Interviewer: The target is an SH3 domain-containing protein from Bauldia: MIRSATIAALMVAGLAVPALADQTRTAVTDGLFVNIRSGPGMKYEPICLAWPNVRFEVETCDGNWCLAHYLQSEGWMSRKHIVFQD

The starting antibody Fv, with its heavy chain (HC) and light chain (LC) each numbered sequentially, is: VH: QVQLVQSGAEVKKPGASVKVSCRASGYTFTDYSISWVRQAPGQGLEWMGWINLESGDADYSQKLQGRVTMTTDTSTNTVYMELRTLQSDDTAVYYCARGDTRRRKGQGFGPFDVWGQGTTVTVSS VL: DVVMTQSPLSLPVTLGQPASISCRSSQSLLDDDVGTGLNWFQQGPGQSPRRLIYKVSNRDSGVPDRFSGSGSGTDFTLKISRVEAEDVGVYYCMQMLHSPLTFGGGTKVEIK

Computed backbone of the complex, before any changes:
Amino acid sequence: MIRSATIAALMVAGLAVPALADQTRTAVTDGLFVNIRSGPGMKYEPICLAWPNVRFEVETCDGNWCLAHYLQSEGWMSRKHIVFQD
Amino acid sequence: QVQLVQSGAEVKKPGASVKVSCRASGYTFTDYSISWVRQAPGQGLEWMGWINLESGDADYSQKLQGRVTMTTDTSTNTVYMELRTLQSDDTAVYYCARGDTRRRKGQGFGPFDVWGQGTTVTVSS
Amino acid sequence: DVVMTQSPLSLPVTLGQPASISCRSSQSLLDDDVGTGLNWFQQGPGQSPRRLIYKVSNRDSGVPDRFSGSGSGTDFTLKISRVEAEDVGVYYCMQMLHSPLTFGGGTKVEIK
């Protein structure tokens, strides 16, 4: 899986803000299998498939696409296919 | 060669538990998930649940929630399925099957591409 | 739960003739992100199931091209263009879009 948005979210602004627990949100896949993609959009290739009802952390969302940390990897998931647990 | 090899047949009394093993070989164990599917005599296939081998998270069918537990031993590449409080209608052949949770060269994602040989569990009084 | 309904339940076929198996889901299996998670399995007598087709129409490696899958939404079909003796067994469709994963009731193919 590809880690693309973490670099842009954390370091680009010239502020080295440590990752804090309140910067991520817990979510689950909404009873469906969900592609984890290399970028935020249908044009980006799927790199992994999340099974239904699995738990993961969301770092940020770009419109309808959220950067998720799943297992050892990260990638983009469609917001319509996930449910936040906060 | 990719294989799933299951433990041998079991005969149990109602109320007992059974623990079936499924040993994987020929591939990277934690790159896949394992599902368990059972088949009562003369009946179709029933999905019981799955376990993610990388995280250890499991999801069970609602019908079996509270009676089934799936665990792993990564040192032996083995998945265990334990079914408790057995009844006669739990008599079945129990299969493990792997599911692809990662992209592979030239392959799409797909469930249950490899199956174990099955384990017959008979529950009789 | 998504109910998968197969027809016919029993399909006697003359060797060399076509066979067609229907599978209908109680809700659409179409998804714009992951596609259609409809799969077909074959279980020969006394054997473990084996996957034939995944995502509606993709044949697994080693599956003869006489097997083909088609359909969308709620209606799916597995076709065998010319049935051979080795094709006897029970065929199952399965949806993988919604948890719990659910199988059709099976279609027994046998030579008459």

Designer: All structures and binding effects here are computed predictions, not experimental findings.

Interviewer: LC Met96, in CDR-L3, rests against target Phe33. Would an M96I mutant lose grip on the target?

Designer: No, its predicted grip stays about the same. Isoleucine also reaches Phe33, so one hydrophobic side chain seems to stand in for another. The starting design remains our template.

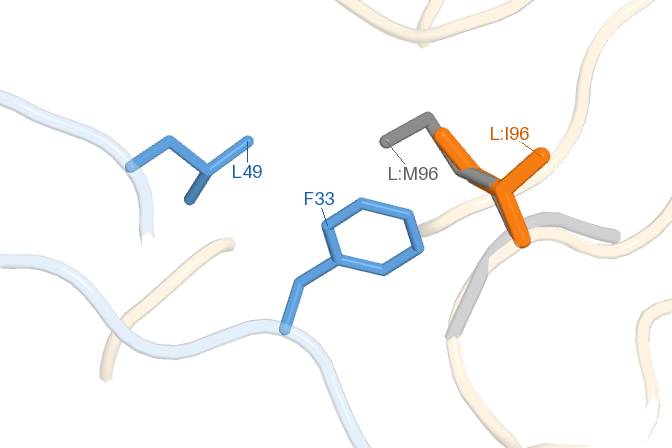
LC M96I beside target Phe33 and Leu49, with the old side chain gray, the new one orange and target residues blue. In every panel, a dashed line is a polar contact in that particular model; the description keeps to bonds found in a majority of the models.

Interviewer: HC Arg102, in CDR-H3, only grazes target Cys48. What is the expected outcome of R102Y?

Designer: Probably unchanged binding. The tyrosine settles against Cys48, and the HC Asp100 backbone gains a hydrogen bond to target Trp51, but HC Thr101 loses contact with that tryptophan. These may cancel out.

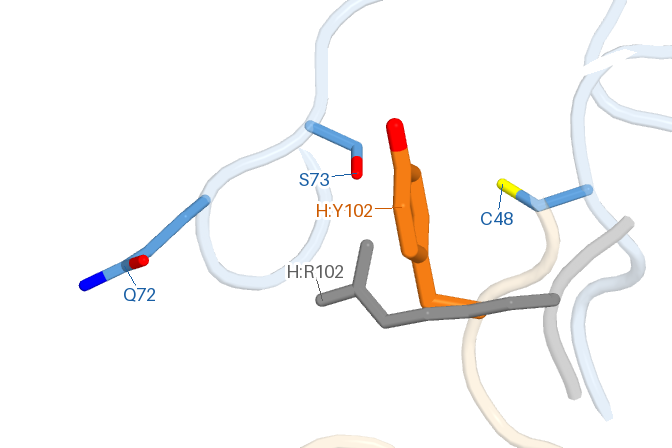
HC R102Y with target Cys48, Gln72 and Ser73.

Interviewer: LC Ser99 makes a backbone-to-backbone hydrogen bond with target Gly31 and touches target Pro52. How's binding affected by S99N?

Designer: It isn't, really, in the prediction. Asparagine gives up both and just brushes target Asn53. Other contacts fade too, but HC Trp50 picks up target Leu32 and Pro52, and LC Asp31 forms a salt bridge with target Lys80, perhaps compensating.

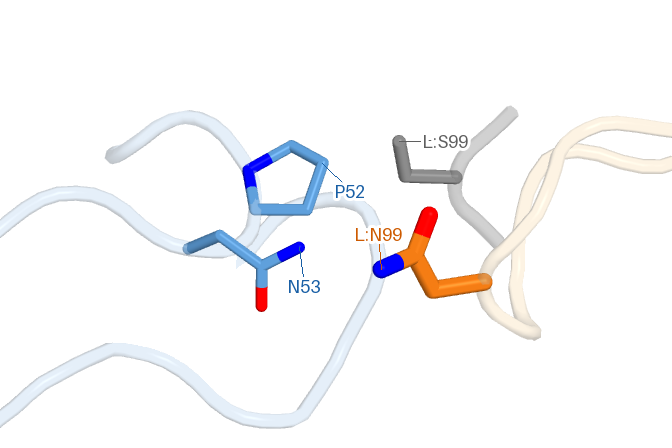
LC S99N with target Pro52 and Asn53.

Interviewer: HC Asn52 hydrogen-bonds to target Tyr70, and LC Val34 lies against the target's own Val34. How would binding shift with HC N52M + LC V34S?

Designer: It would probably not shift. The methionine meets target Trp51 and Leu71, while the serine bonds to the backbone of target Phe33. Backbone bonds form elsewhere, but LC Asp33 loses part of its hold on target Asn35. The sites trade polar and hydrophobic contacts in opposite directions, and I can't separate their effects.

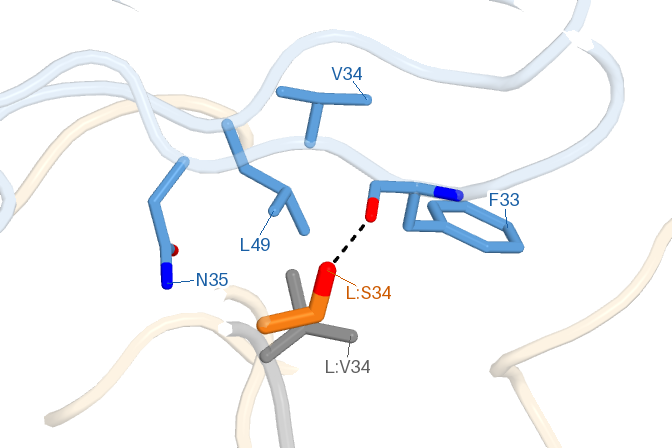
LC V34S with target Phe33, Val34, Asn35 and Leu49.

Interviewer: Back to LC Met96, on target Phe33. Would M96Y loosen the grip?

Designer: No, the modelled grip is much the same. Tyrosine keeps the Phe33 contact, though HC Thr101 slips off target Trp51. There seems to be room for a ring, but no reward for it.

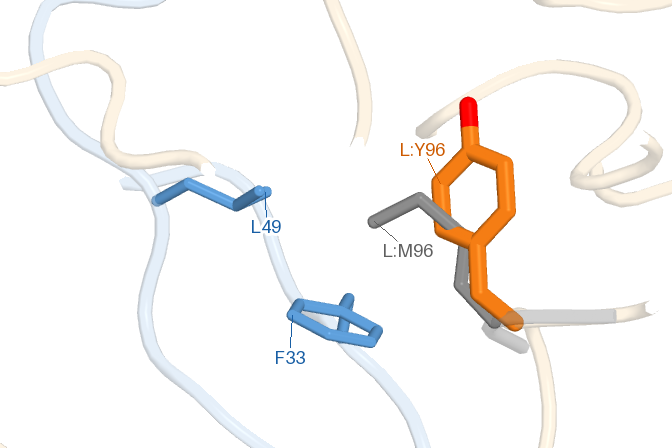
LC M96Y with target Phe33 and Leu49.

Interviewer: LC Asp33, in CDR-L1, forms a salt bridge with target Arg37, nestles against target Asn35 and hydrogen-bonds to both. What do you expect from D33E?

Designer: Probably diminished binding, so the template stays. This mutant can't be placed reliably, so its contacts are unknown. Glutamate keeps the charge but is one carbon longer, and I suspect this network needs aspartate's shorter reach.

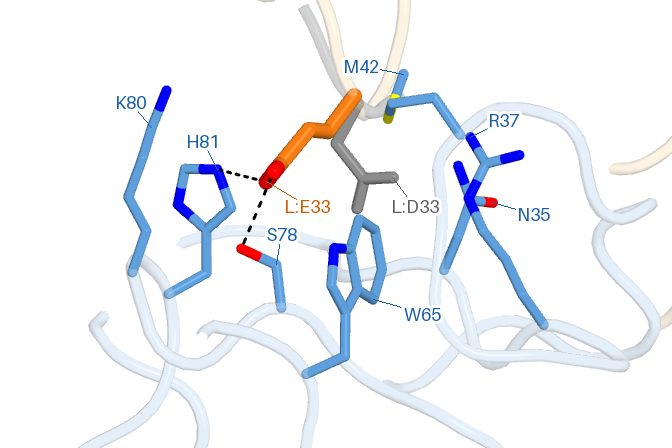
LC D33E with target residues including Asn35, Arg37, Lys80 and His81.

Interviewer: HC Phe109, in CDR-H3, leans on target Leu49. How's binding affected by F109L?

Designer: Hardly at all, as predicted. Leucine is smaller but still hydrophobic, which might suffice. Its placement is uncertain, though, so I can't say whether the contact survives.

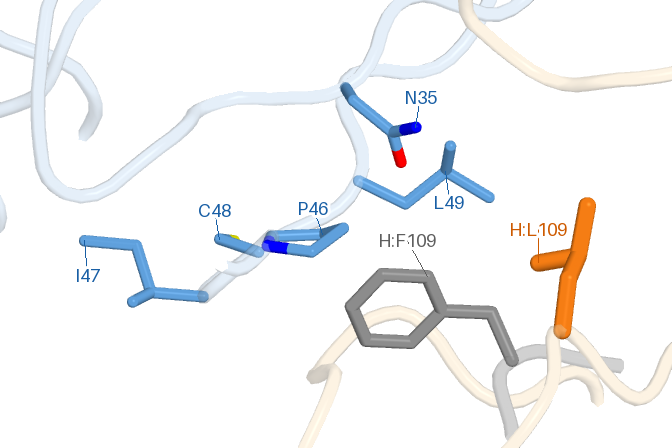
HC F109L with target Leu49 and nearby Pro46, Ile47 and Cys48.

Interviewer: LC Leu97 sits against target Leu32. How would binding shift if the antibody took on L97K?

Designer: It would probably strengthen, and this becomes the template. Lysine still touches Leu32, plausibly through its hydrocarbon stem. HC Thr101 gains a backbone-to-backbone bond with target Leu49 and LC Val34 reaches target Phe33, while LC Asp31 loses its bond to target His81. The charge has no evident partner, so the benefit may come from neighboring loops resettling.

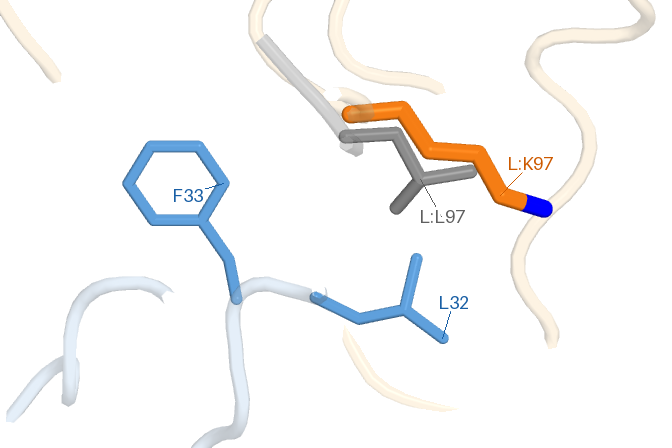
LC L97K with target Leu32 and Phe33.

Interviewer: HC Leu53 has no lasting target contact, and LC His98 only skims target Leu32. Would HC L53P + LC H98F lose grip?

Designer: No, the predicted grip holds about level. The proline makes no lasting contact either, and the phenylalanine lies more fully on Leu32. Covering that leucine doesn't seem enough, at least in this pairing.

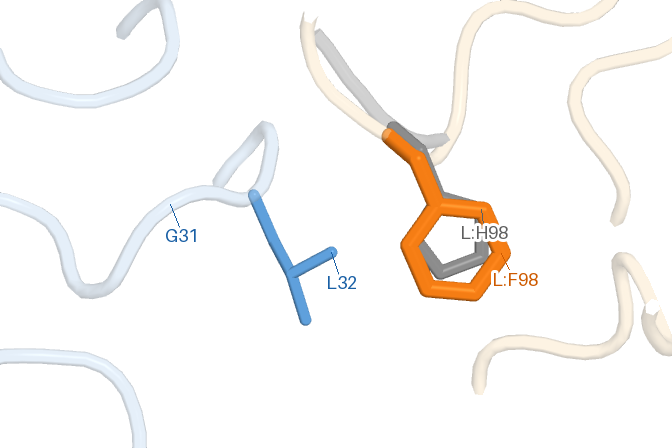
LC H98F with target Gly31 and Leu32.

Interviewer: HC Asp57, in CDR-H2, has no stable hold on the target, and LC His98 still skims target Leu32. What is the expected outcome of HC D57E + LC H98R?

Designer: Probably much improved binding, and both enter the template. The glutamate lies against target Val54 and hydrogen-bonds to the backbone of target Arg55, while the arginine rests on Leu32. HC Asp59 also bonds to target Asn53, and the HC Asp100 backbone to target Trp51. Glutamate's extra length plausibly brings that target strand within reach, but neither replacement appears alone, so the credit belongs to the pair.

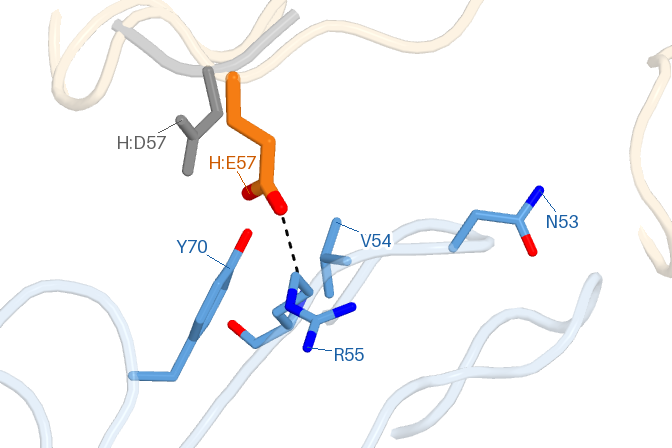
HC D57E with target Asn53, Val54, Arg55 and Tyr70.

Interviewer: HC Thr101 now has that backbone bond with target Leu49. How's binding affected by T101N?

Designer: Not appreciably, according to the prediction. Asparagine keeps the bond and adds a hydrogen bond to target Trp51, which HC Ser33 also touches. The new bond may merely replace one with water.

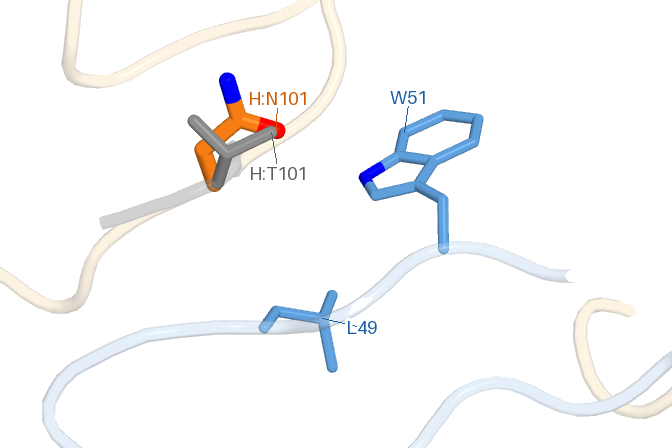
HC T101N with target Leu49 and Trp51.

Interviewer: LC Ser99 still bonds to target Gly31 and touches target Pro52. How would binding shift with S99G?

Designer: It would likely strengthen, so we carry it forward. Glycine keeps the backbone bond and drops the Pro52 contact. Asparagine lost that contact without a predicted penalty too, so it seems dispensable. Glycine's flexibility may let the loop sit more comfortably, though the contacts don't show that.

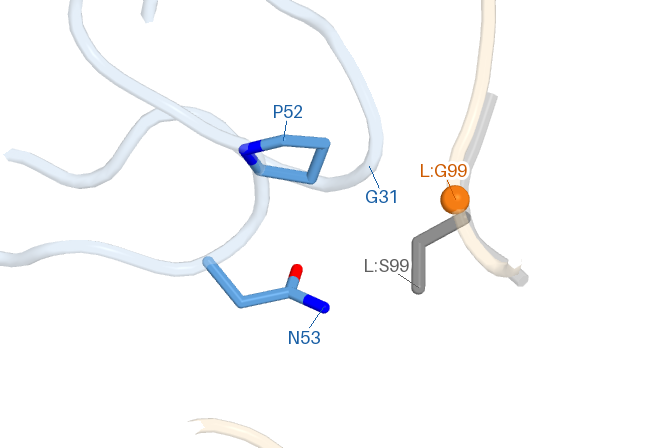
LC S99G with target Gly31, Pro52 and Asn53.

Interviewer: HC Glu54 touches target Leu71, and HC Gly99 just brushes target Trp51. Would HC E54V + G99M lose grip?

Designer: No, its computed grip is about the same. The valine has no steady contact, while the methionine reaches target Phe33 and Trp51. HC Ser33 and Trp47 also engage Trp51, but HC Asp59 and Asp100 lose their bonds to target Asn53 and Trp51. Added packing may be offset by those losses.

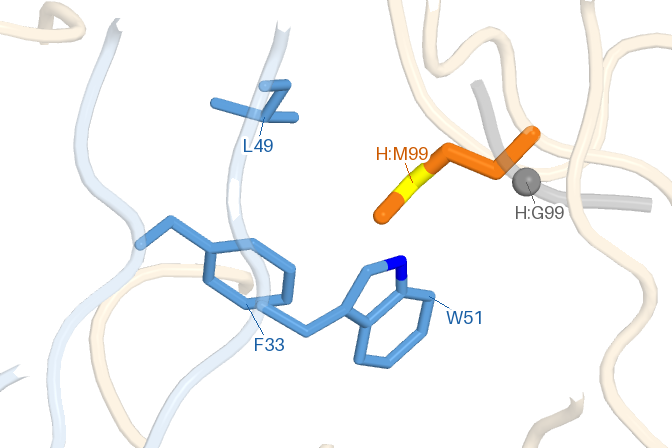
HC G99M with target Phe33, Leu49 and Trp51.

Interviewer: LC Met96 still rests on target Phe33. What do you expect from M96L?

Designer: Probably diminished binding, so methionine stays. Leucine also touches Phe33, and the contacts don't explain the drop. Isoleucine and tyrosine were tolerated on the earlier template, so either leucine's particular shape fits poorly or the site has become less forgiving.

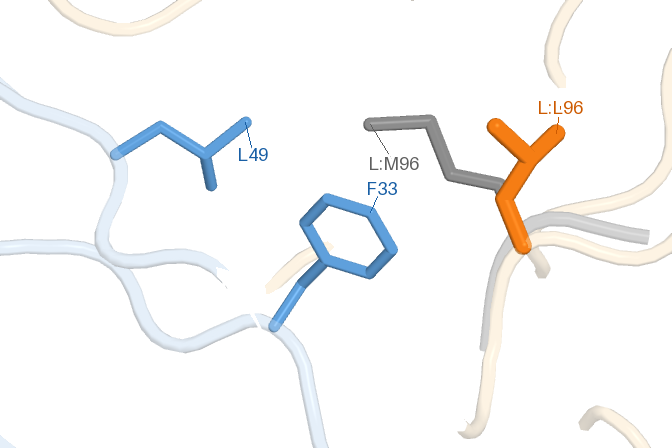
LC M96L with target Phe33 and Leu49.

Interviewer: HC Gly99 is still at the edge of target Trp51. How's binding affected by G99S?

Designer: It isn't, really, as modelled. Serine makes fuller contact with Trp51, but the HC Asp100 backbone loses its bond to it. That also happened in the mutant with methionine here, suggesting that a side chain disturbs the neighboring backbone.

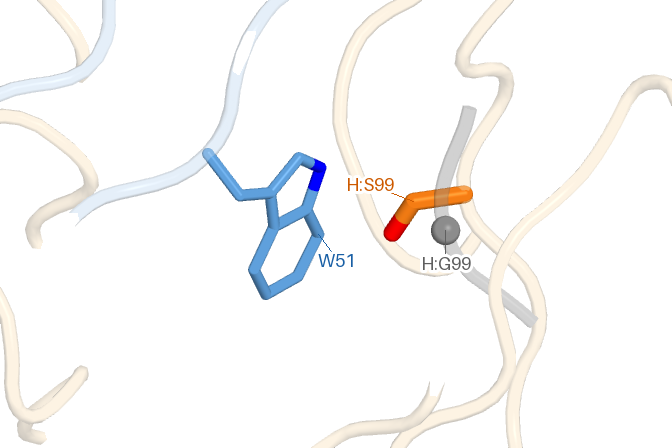
HC G99S with target Trp51.

Interviewer: LC Leu30 has no regular target contact, and LC Val34 touches target Phe33 and Val34. How would binding shift with LC L30F + V34T?

Designer: It would probably strengthen, and both join the template. The phenylalanine has no regular contact either, the similarly shaped threonine keeps valine's contacts, and LC Asp31 regains its bond to target His81. CDR-L1 may be better positioned, though I can't tell which replacement is responsible.

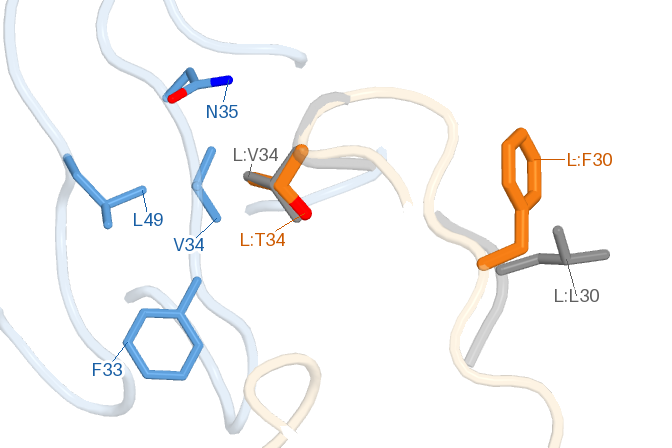
LC L30F + V34T with target Phe33, Val34, Asn35 and Leu49.

Interviewer: Which design comes out best overall?

Designer: That one, carrying HC D57E and LC L30F + V34T + L97K + H98R + S99G. It is predicted to bind far better than the start, with a confidently modelled interface: VH: QVQLVQSGAEVKKPGASVKVSCRASGYTFTDYSISWVRQAPGQGLEWMGWINLESGEADYSQKLQGRVTMTTDTSTNTVYMELRTLQSDDTAVYYCARGDTRRRKGQGFGPFDVWGQGTTVTVSS VL: DVVMTQSPLSLPVTLGQPASISCRSSQSLFDDDTGTGLNWFQQGPGQSPRRLIYKVSNRDSGVPDRFSGSGSGTDFTLKISRVEAEDVGVYYCMQMKRGPLTFGGGTKVEIK

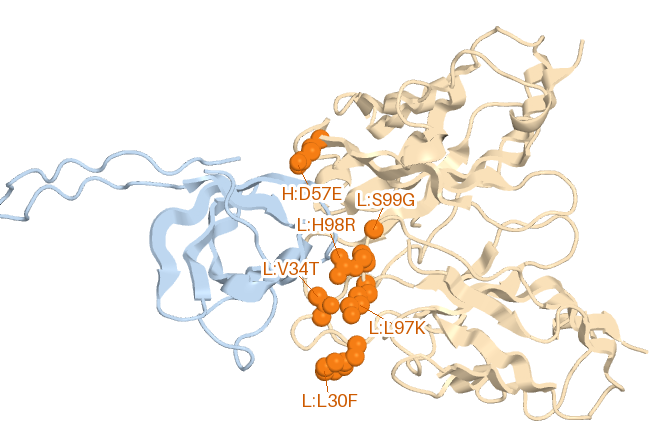
The whole final complex, with the target pale blue, the antibody pale orange and side chains that differ from the start as orange spheres.

Interviewer: So what does this target want from a binder?

Designer: The predictions favor an acidic CDR-L1, with LC Asp31, Asp32 and Asp33 facing target His81, Lys80 and Arg37. They also favor hydrophobic cover for target Phe33 and Trp51, supplied by LC Met96 and Leu101, with HC Trp50 on Trp51 and Val54. Backbone bonds tie CDR-H3 to target Ile47, Leu49 and Trp51, and a glycine at LC 99 to target Gly31.

Around that core, they favor lysine at LC 97, the longer glutamate at HC 57 paired with arginine at LC 98, and threonine at LC 34 paired with phenylalanine at LC 30. They argue against lengthening LC Asp33 to glutamate or putting leucine at LC 96. Simply adding contact with target Leu32 or Trp51 brings no reliable predicted gain, especially when existing hydrogen bonds are lost in exchange.